# Nanobody mutations at the surface of a Rap1a immunity protein

Target, a Rap1a immunity protein domain-containing protein from Pseudoxanthomonas: MLAAMTVVDGACALTVADYEAQRDSADPEVRIAQGIYLLGLGNGFTYANAALATGGQRPLYCAPPKLALNEDNYRRIIDEALRKAREDGRVRDEEPVELFLLIGLSRTFPCA

Starting nanobody (VHH): EVQLVESGGGLVQAGGSLRLSCVASGITSKKTTGAWYRQPPGNERDWVATIGPYGPLYADSVKGRFTVSRDNAKNTLYLQMNSLEPEDTATYYCWDSKNKIWGQGTLVTVSS

Computed backbone of the complex, before any changes:
């Protein structure tokens, strides 16, 4: 069942390479559009995590109460997760960046 | 039982600086996330900053002006507040993720 819980590759998946190209784009509208996507993605994880906790299940990460992360916060979380993963040689450019946001959230807000 | 005690609040002129401290009577860990919140008069408690294993994150309203840090040897969480504005007037609380507890708060008043 764990494999069924992983991020599914699809038309909306954002690769590590795509994420970094958008983040570094000279076009502010590309950066703004990415920010909107990341905010929606991060807030989606927030609500999914709250639903797990409400259902008596172990949350994916343990955020402080009323945490209100913005897109720049999400970018910093992703970037640090990618930096750590690259130190370990565990990043491929085609991997979905959404996974690295979830990894980063769990490292930023550990439960134990 | 862990207790958190905030200090360093007071009256300051706009443009001024204050450094808040939050001393824990128990052990804080690099693996847990510490946070600062503030409650303006008559309003709800708002997130200000966190510091955890991946470093600090800030709310938009304080980024560039406030710096969160911690000294694990002293079990102390800090908030350096620079370029203070009247809207920063609030009771400031620290929060510890491991024990899920609040401090008592320290009042910061910024006069125009």
């Amino acid at each position: 069942m764990l494999a069924a819980m992983t991020v599914v590759d699809g038309a909306c998946a954002l690769t590590v390479a795509d994420y970094e190209a958008q983040r570094d784009s000279a076009d502010p509208e590309v950066r703004i559009a990415q920010g909107i996507y990341l905010l929606g993605l991060g807030n989606g994880f927030t609500y999914a995590n709250a639903a797990l906790a409400t259902g008596g299940q172990r949350p994916l990460y343990c955020a402080p109460p009323k945490l209100a992360l913005n897109e720049d916060n999400y970018r910093r979380i992703i970037d640090e997760a990618l930096r750590k993963a690259r130190e370990d040689g565990r990043v491929r450019d085609e991997e979905p960046v959404e996974l690295f946001l979830l990894i980063g959230l769990s490292r930023t807000f550990p439960c134990a | 039982e862990v207790q958190l005690v905030e200090s360093g609040g007071g009256l300051v002129q706009a443009g001024g600086s204050l450094r808040l401290s939050c001393v824990a009577s128990g052990i804080t860990s690099k693996k847990t996330t510490g946070a600062w919140y503030r409650q303006p008069p008559g309003n709800e408690r708002d997130w200000v900053a966190t510091i955890g294993p991946y470093g600090p994150l800030y709310a938009d309203s304080v980024k560039g002006r406030f710096t969160v840090s911690r000294d694990n040897a002293k079990n102390t969480l800090y908030l350096q507040m620079n370029s203070l504005e009247p809207e920063d007037t609030a009771t400031y609380y620290c929060w510890d993720s491991k024990n899920k507890i609040w401090g008592q708060g320290t009042l910061v008043t910024v006069s125009s």

Both chains are numbered sequentially, with no antibody numbering scheme. The site combines a target loop from Cys62 to Asn70, a helical face from Asp72 to Arg83, and a patch at Thr108 and Phe109. The nanobody meets the loop with its framework and CDR3, the helix mainly with CDR2, and the patch with CDR1.

All structures and binding effects here are computed, and none has been tested by experiment. Each candidate mutates the best nanobody so far, called the template, and is compared with it.

## Pro56Thr

Predicted affinity is lower with Pro56Thr in CDR2. The proline's backbone hydrogen-bonds to the target's Arg76, whereas threonine only grazes that residue, and the binder's Tyr54 loses its contact with target Lys84. These losses may explain the cost in this background.

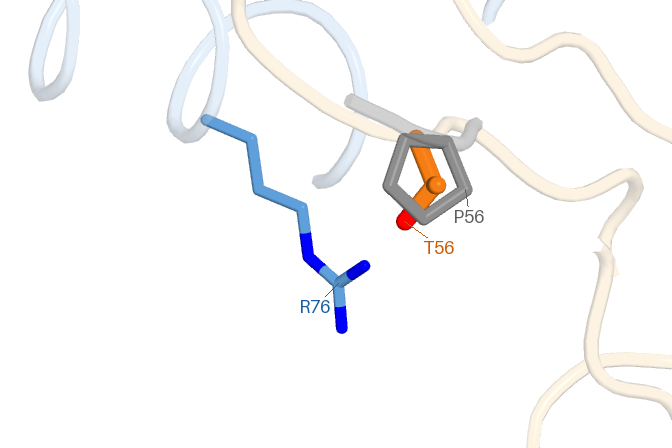
Pro56Thr beside target Arg76, with the old side chain gray, the new one orange and the target's residues blue. Throughout, dashed lines are the polar contacts of just the one model drawn; the text follows the consensus of the predictions, so the two can differ.

## Tyr54Lys

Tyr54Lys, also in CDR2, comes out behind in the prediction. The tyrosine rests against the target's Glu80, Ala81, Lys84, Gly104 and Arg107. The lysine candidate has no reliable pose, so lost ring packing is only a possible cause.

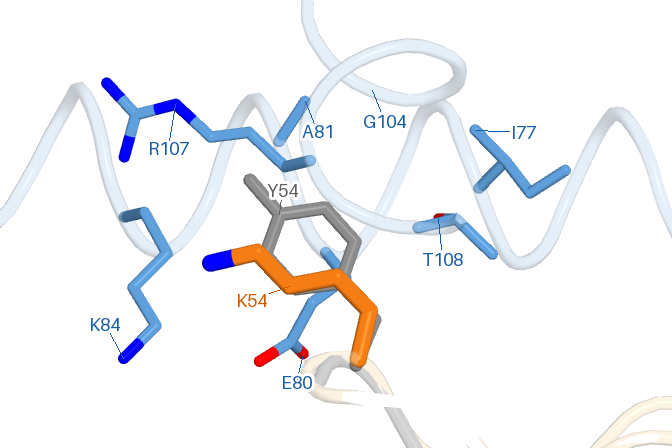
Tyr54Lys laid onto the template's pose, near target Glu80, Lys84 and Arg107.

## Thr33Ser, Gly52Leu, Tyr54Arg and Tyr58Val

Predicted affinity decreases sharply with these four mutations. In the template, CDR1's Thr33 hydrogen-bonds to the backbone of target Thr108 and leans on Phe109, while CDR2's Tyr58 bonds through its backbone to target Asn73. The candidate cannot be placed with confidence, and no single mutation can be blamed.

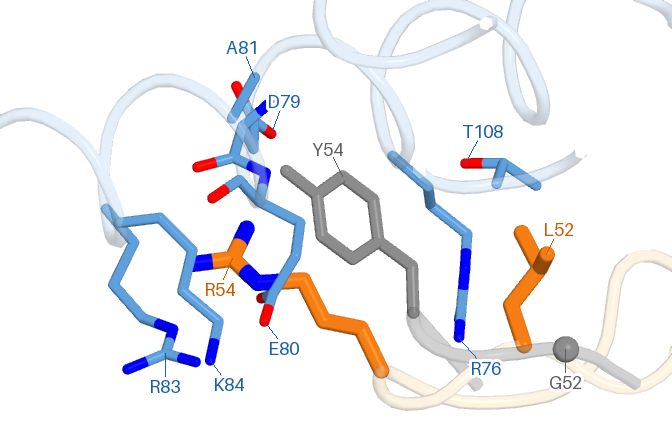
Tyr54Arg and Gly52Leu laid onto the template's pose, near target Glu80, Arg83 and Thr108.

## Gly34Met

Gly34Met in CDR1 leaves predicted affinity essentially unchanged. Neither residue makes lasting contact with the target, and the starting nanobody remains the template.

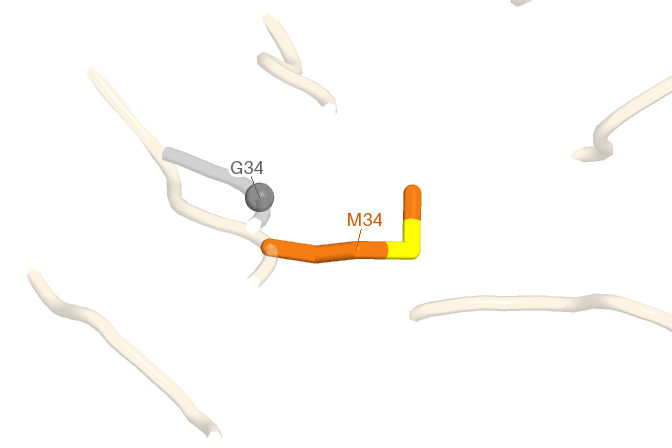
Gly34Met, with no target residue near enough to draw.

## Pro53Leu, Tyr54Lys, Leu57Ile and Tyr58Asp

This CDR2 candidate comes out far behind in the prediction. It replaces both Tyr54 and Leu57, which lies against the target's Asn73, Arg76 and Ile77. Much of the packing on the helix is therefore at stake, but the pose is too uncertain to show what is lost.

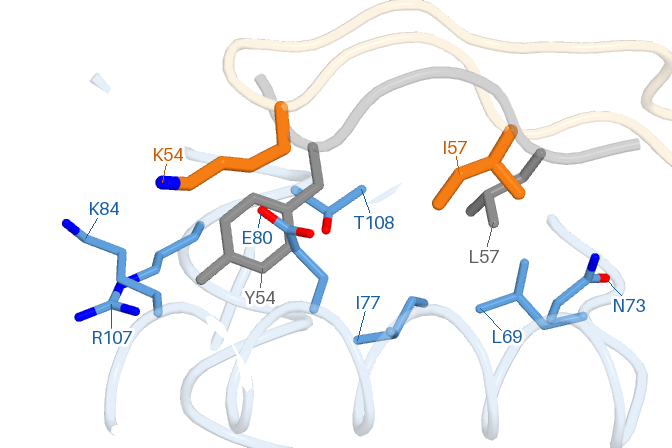
Tyr54Lys and Leu57Ile near target Asn73, Ile77 and Glu80.

## Gly52Asn and Ser97Asn

With Gly52Asn in CDR2 and Ser97Asn in CDR3, predicted affinity increases. Neither original residue engages the target consistently. Asn52 now touches target Thr108 and hydrogen-bonds to its backbone, while Asn97 bonds to the backbone of target Cys62 and sits against Pro64.

Asparagine's amide suits exposed backbone groups, and the new contacts apparently outweigh the packing lost by binder Tyr37 on Pro64 and Tyr54 on Ala81 and Lys84. Both mutations enter the template, with their separate contributions unknown.

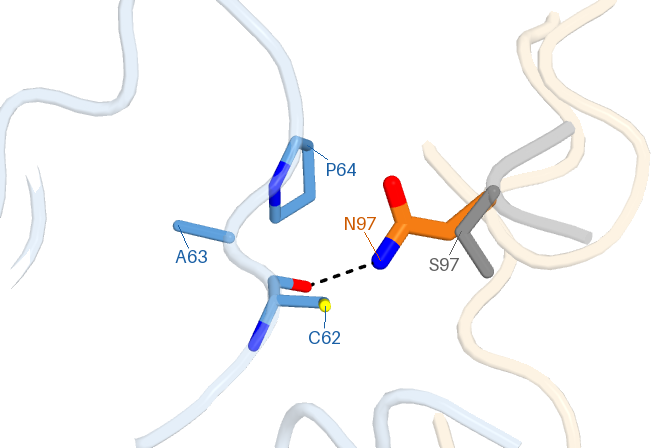
Ser97Asn beside target Cys62, Ala63 and Pro64.

## Thr33Ser

Thr33Ser alone lowers predicted affinity. Serine keeps the hydroxyl but only brushes the target's Thr108 and Phe109, and binder Asp60 ends up near the like-charged target Asp72. Threonine's methyl group probably both supplies packing and positions the hydroxyl for its hydrogen bond.

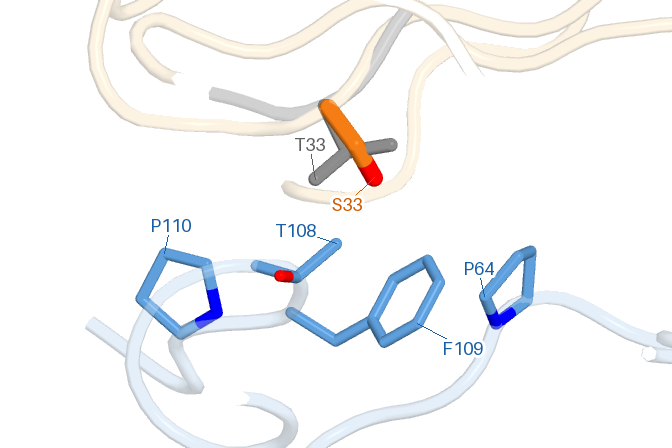
Thr33Ser near target Thr108 and Phe109.

## Pro56Thr with Asn52 and Asn97 present

On the current template, Pro56Thr comes out ahead in the prediction and is kept. Here the proline is already only grazing target Arg76, as threonine does, and the neighboring binder Leu57 gains packing on that arginine. The reversal suggests that the mutation's value depends on how the rest of CDR2 sits.

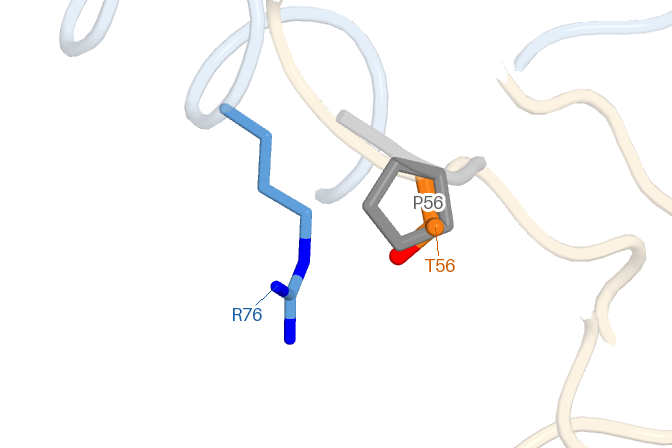
Pro56Thr beside target Arg76.

## Tyr54Phe, Thr56Lys, Leu57Arg and Tyr58Leu

Predicted affinity is much lower for this set of CDR2 mutations. No dependable pose emerges. Two new positive charges where the template approaches target Arg76 could be unfavorable, as could losing Leu57's packing, but the effects cannot be separated.

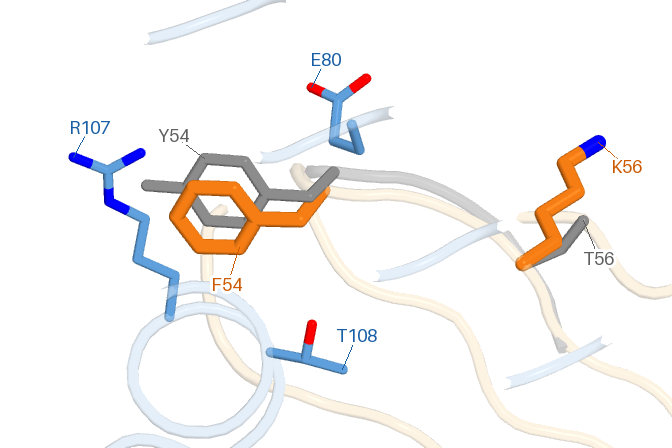
Tyr54Phe and Thr56Lys laid onto the template's pose, with target Glu80, Arg107 and Thr108.

## Gly34Met, Tyr54Arg, Gly55Leu and Lys98Arg

Together these mutations raise predicted affinity, and all four are carried forward. Arg54 trades tyrosine's contact with target Arg107 for a salt bridge to Glu80, although it also nears the positive Arg83. Leu55 covers target Ile77 and Glu80, where glycine had no side chain to offer.

Met34 and CDR3's Arg98 make no lasting contact, and Asn52 loses its packing on target Thr108. The new helix contacts are the likeliest source of the gain, though neither is tested alone.

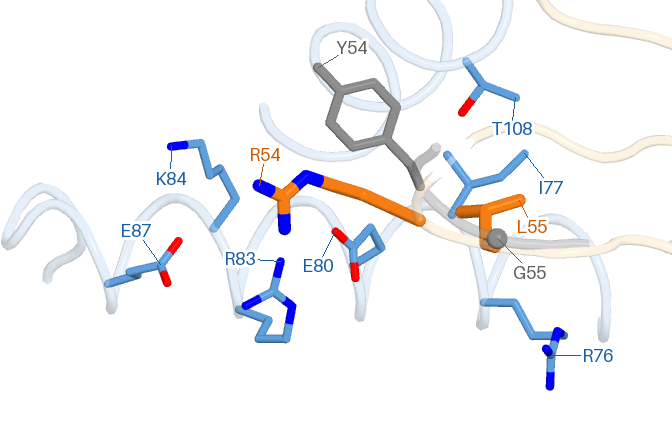
Tyr54Arg and Gly55Leu near target Ile77, Glu80 and Arg83.

## Arg98Gly

The prediction is about level for Arg98Gly, so the template keeps arginine. Neither residue holds on to the target, and the loss of a backbone hydrogen bond from binder Thr56 to target Arg76 has no evident cost.

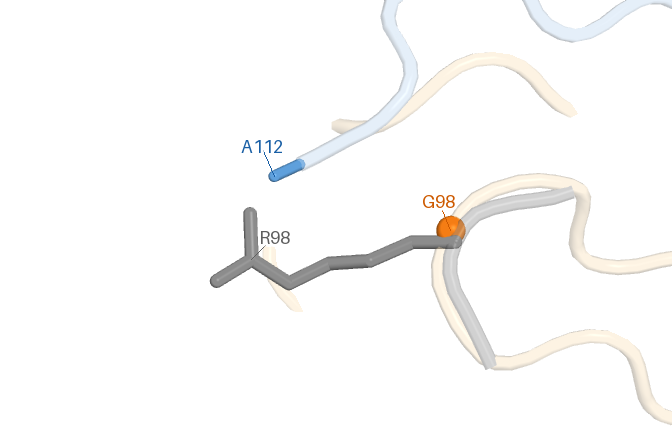
Arg98Gly near target Ala112.

## Leu57Ile and Asn97Asp

This pair brings a large decrease in predicted affinity. Isoleucine, branched closer to the backbone, keeps contact with target Asn73 but loses Arg76 and Ile77. Aspartate lacks asparagine's side-chain hydrogen-bond donor, and the bond to target Cys62 disappears. Binder Thr33 also parts from Phe109, and Leu55 from Glu80. Either mutation, or both, could be responsible.

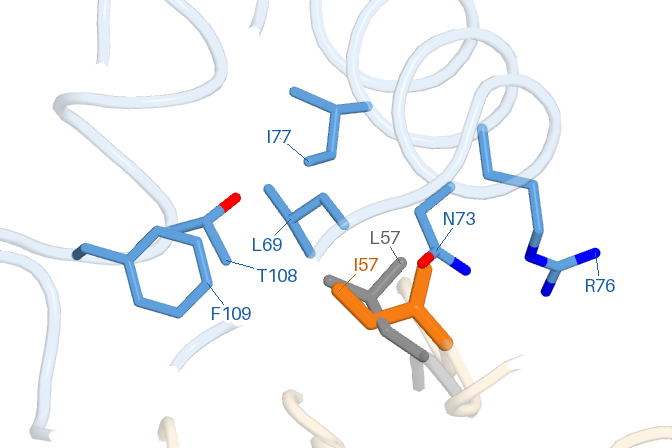
Leu57Ile near target Asn73, Arg76 and Ile77.

## Thr33Val, Leu55Phe, Trp95Tyr and Asn97Asp

Predicted affinity is far lower with these four. Phe55 still covers the target's Ile77 and Glu80 and reaches Thr108, and CDR3's Tyr95 preserves tryptophan's contacts with target Pro64 and Pro65. However, Val33 and Asp97 lose the hydrogen bonds to the target backbone, Val33 leaves Phe109, and binder Tyr37 leaves Pro64. The missing bonds are plausible causes.

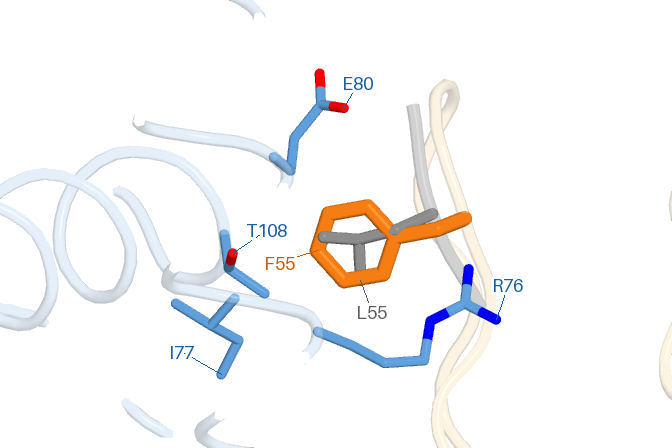
Leu55Phe near target Ile77, Glu80 and Thr108.

## Thr33Ile, Arg54Gly, Leu55Ser and Leu57Met

The prediction puts this candidate well behind the template. Gly54 and Ser55 make no sustained contact, Met57 lies on target Phe109 instead of the helix, and binder Tyr58 loses its bond to Asn73. Ile33 touches target Pro64 and Phe109 but has no hydroxyl for Thr108. CDR2's broad withdrawal from the helix probably contributes.

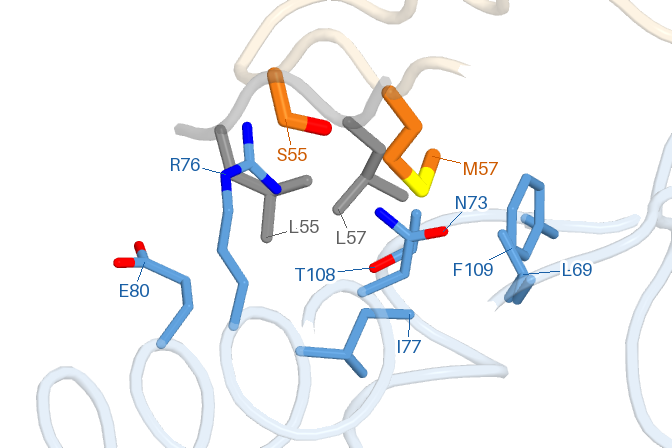
Leu57Met and Leu55Ser near target Ile77, Glu80 and Phe109.

## Lys100Tyr

Lys100Tyr in CDR3 decreases predicted affinity substantially. Both residues merely skim target Cys62, and the only loss is binder Tyr37's packing on target Pro64. The contacts do not explain so large an effect.

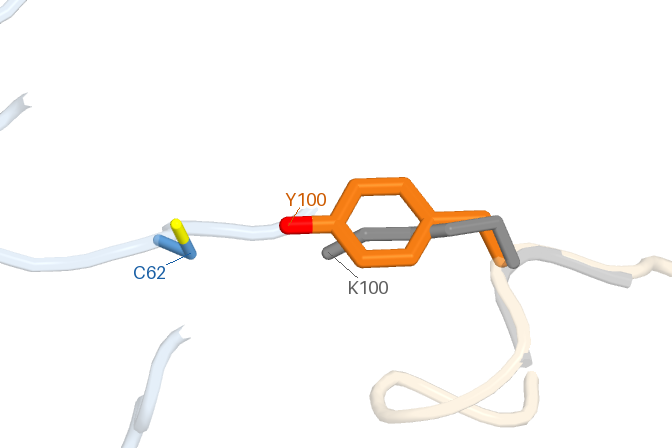
Lys100Tyr beside target Cys62.

## Pro53Gly

Predicted affinity is higher with Pro53Gly, which joins the template. Neither residue engages the target, but their CDR2 neighbors gain packing: Thr50 on target Phe109, Asn52 on Thr108 and Arg54 on Arg83. Replacing rigid proline with flexible glycine may let the loop settle closer.

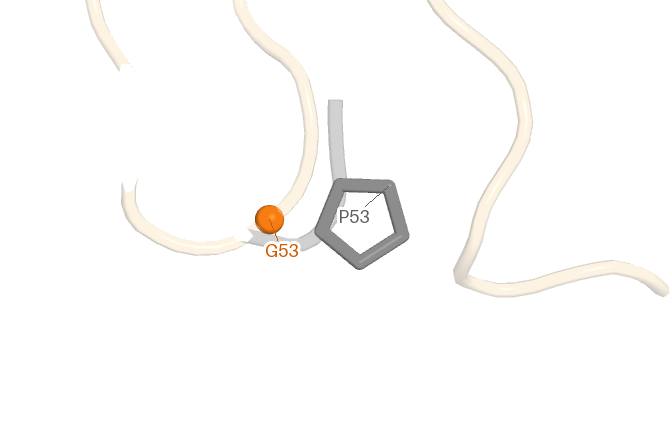
Pro53Gly, with no target residue near enough to draw.

## Leu55Lys

Leu55Lys comes out behind in the prediction. Leucine now spans the target's Arg76, Ile77, Glu80 and Thr108, whereas lysine keeps only the last two. Both Lys55 and Asn52 gain hydrogen bonds to Thr108, but these apparently cannot replace the nonpolar contact.

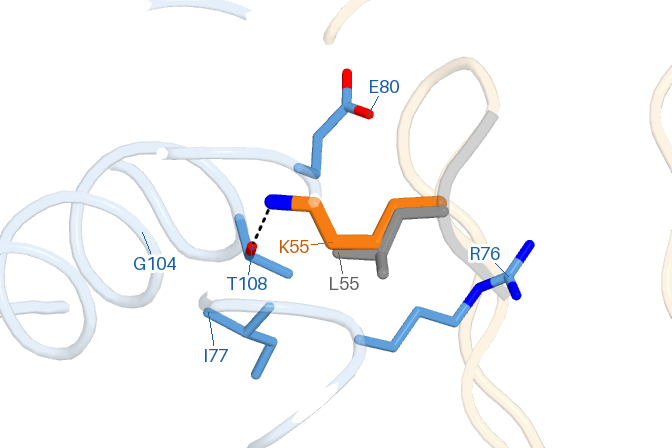
Leu55Lys near target Ile77, Glu80 and Thr108.

## Leu55Asp

With Leu55Asp, predicted affinity decreases. Aspartate touches only target Glu80, bringing two negative charges together. Binder Thr50, Asn52 and Trp95 lose packing, though Asn52 gains bonds to the backbone of target Arg107 and Thr108, and Leu57 reaches Phe109. Since both charges do worse than leucine, position 55 appears to favor a hydrophobic side chain.

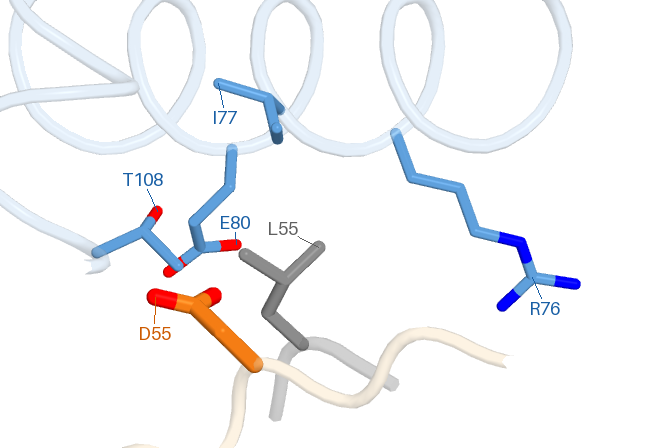
Leu55Asp near target Arg76, Ile77 and Glu80.

## Leu57Tyr

Predicted affinity is markedly lower for Leu57Tyr. The ring keeps target Asn73 and Ile77 and reaches Thr108, but gives up Arg76. Binder Leu55 loses Arg76 too, while Thr50 leaves Phe109 and Arg54 leaves Arg83. Tyrosine may be too bulky to let the loop sit as it does with leucine.

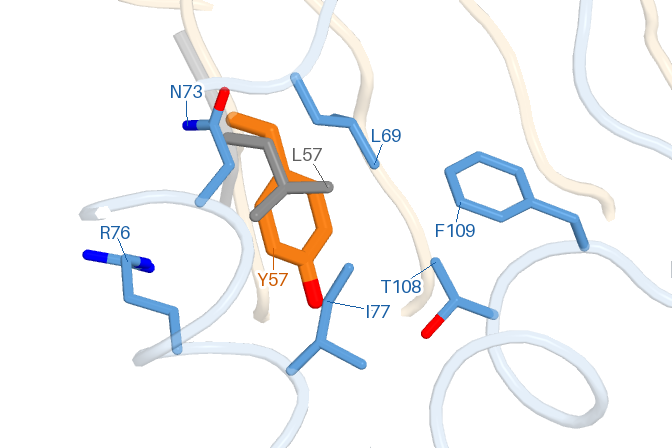
Leu57Tyr near target Asn73, Ile77 and Thr108.

## The resulting design

The best candidate is the template established by Pro53Gly: EVQLVESGGGLVQAGGSLRLSCVASGITSKKTTMAWYRQPPGNERDWVATINGRLTLYADSVKGRFTVSRDNAKNTLYLQMNSLEPEDTATYYCWDNRNKIWGQGTLVTVSS

It carries Gly34Met, Gly52Asn, Pro53Gly, Tyr54Arg, Gly55Leu, Pro56Thr, Ser97Asn and Lys98Arg. Its predicted affinity is far higher than the starting nanobody's, and its interface is modeled with confidence.

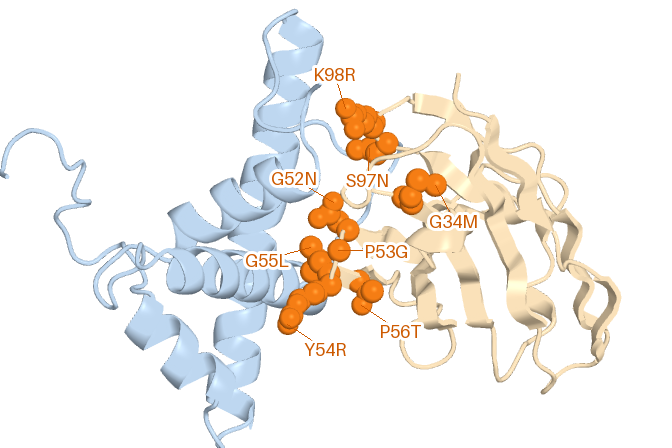
The final complex, with the target pale blue, the binder pale orange and the mutated side chains as orange spheres.

## What the target wants

On the target's helix, the predictions favor leucines at binder positions 55 and 57, covering Ile77 and the nonpolar portions of its neighbors. Thr56 hydrogen-bonds to target Arg76 and Tyr58's backbone to Asn73, with flexible Gly53 apparently helping the loop fit. Arg54 is less securely supported, since its salt bridge to target Glu80 is absent from the final model.

Beside exposed target backbone, the predictions favor compact, neutral polar residues: Thr33 and Asn52 at Thr108, and Asn97 at Cys62. The target's Pro64 and Pro65 are met by binder aromatics Tyr37, Trp95 and Trp102, and its Leu67 to Leu69 stretch by Trp47. Binder Glu44 pairs with target Lys66, and Asp60 bonds to Asn70. Of these loop-facing aromatic and acidic residues, only Trp95 is varied, and never alone.

The predictions disfavor serine at binder position 33, either charge at 55, and tyrosine at 57 or 100. Aspartate at 97 and sweeping replacement of positions 54 to 58 are also suspect, though that evidence comes from combined mutations. Positions 34 and 98 appear to tolerate the changes tried.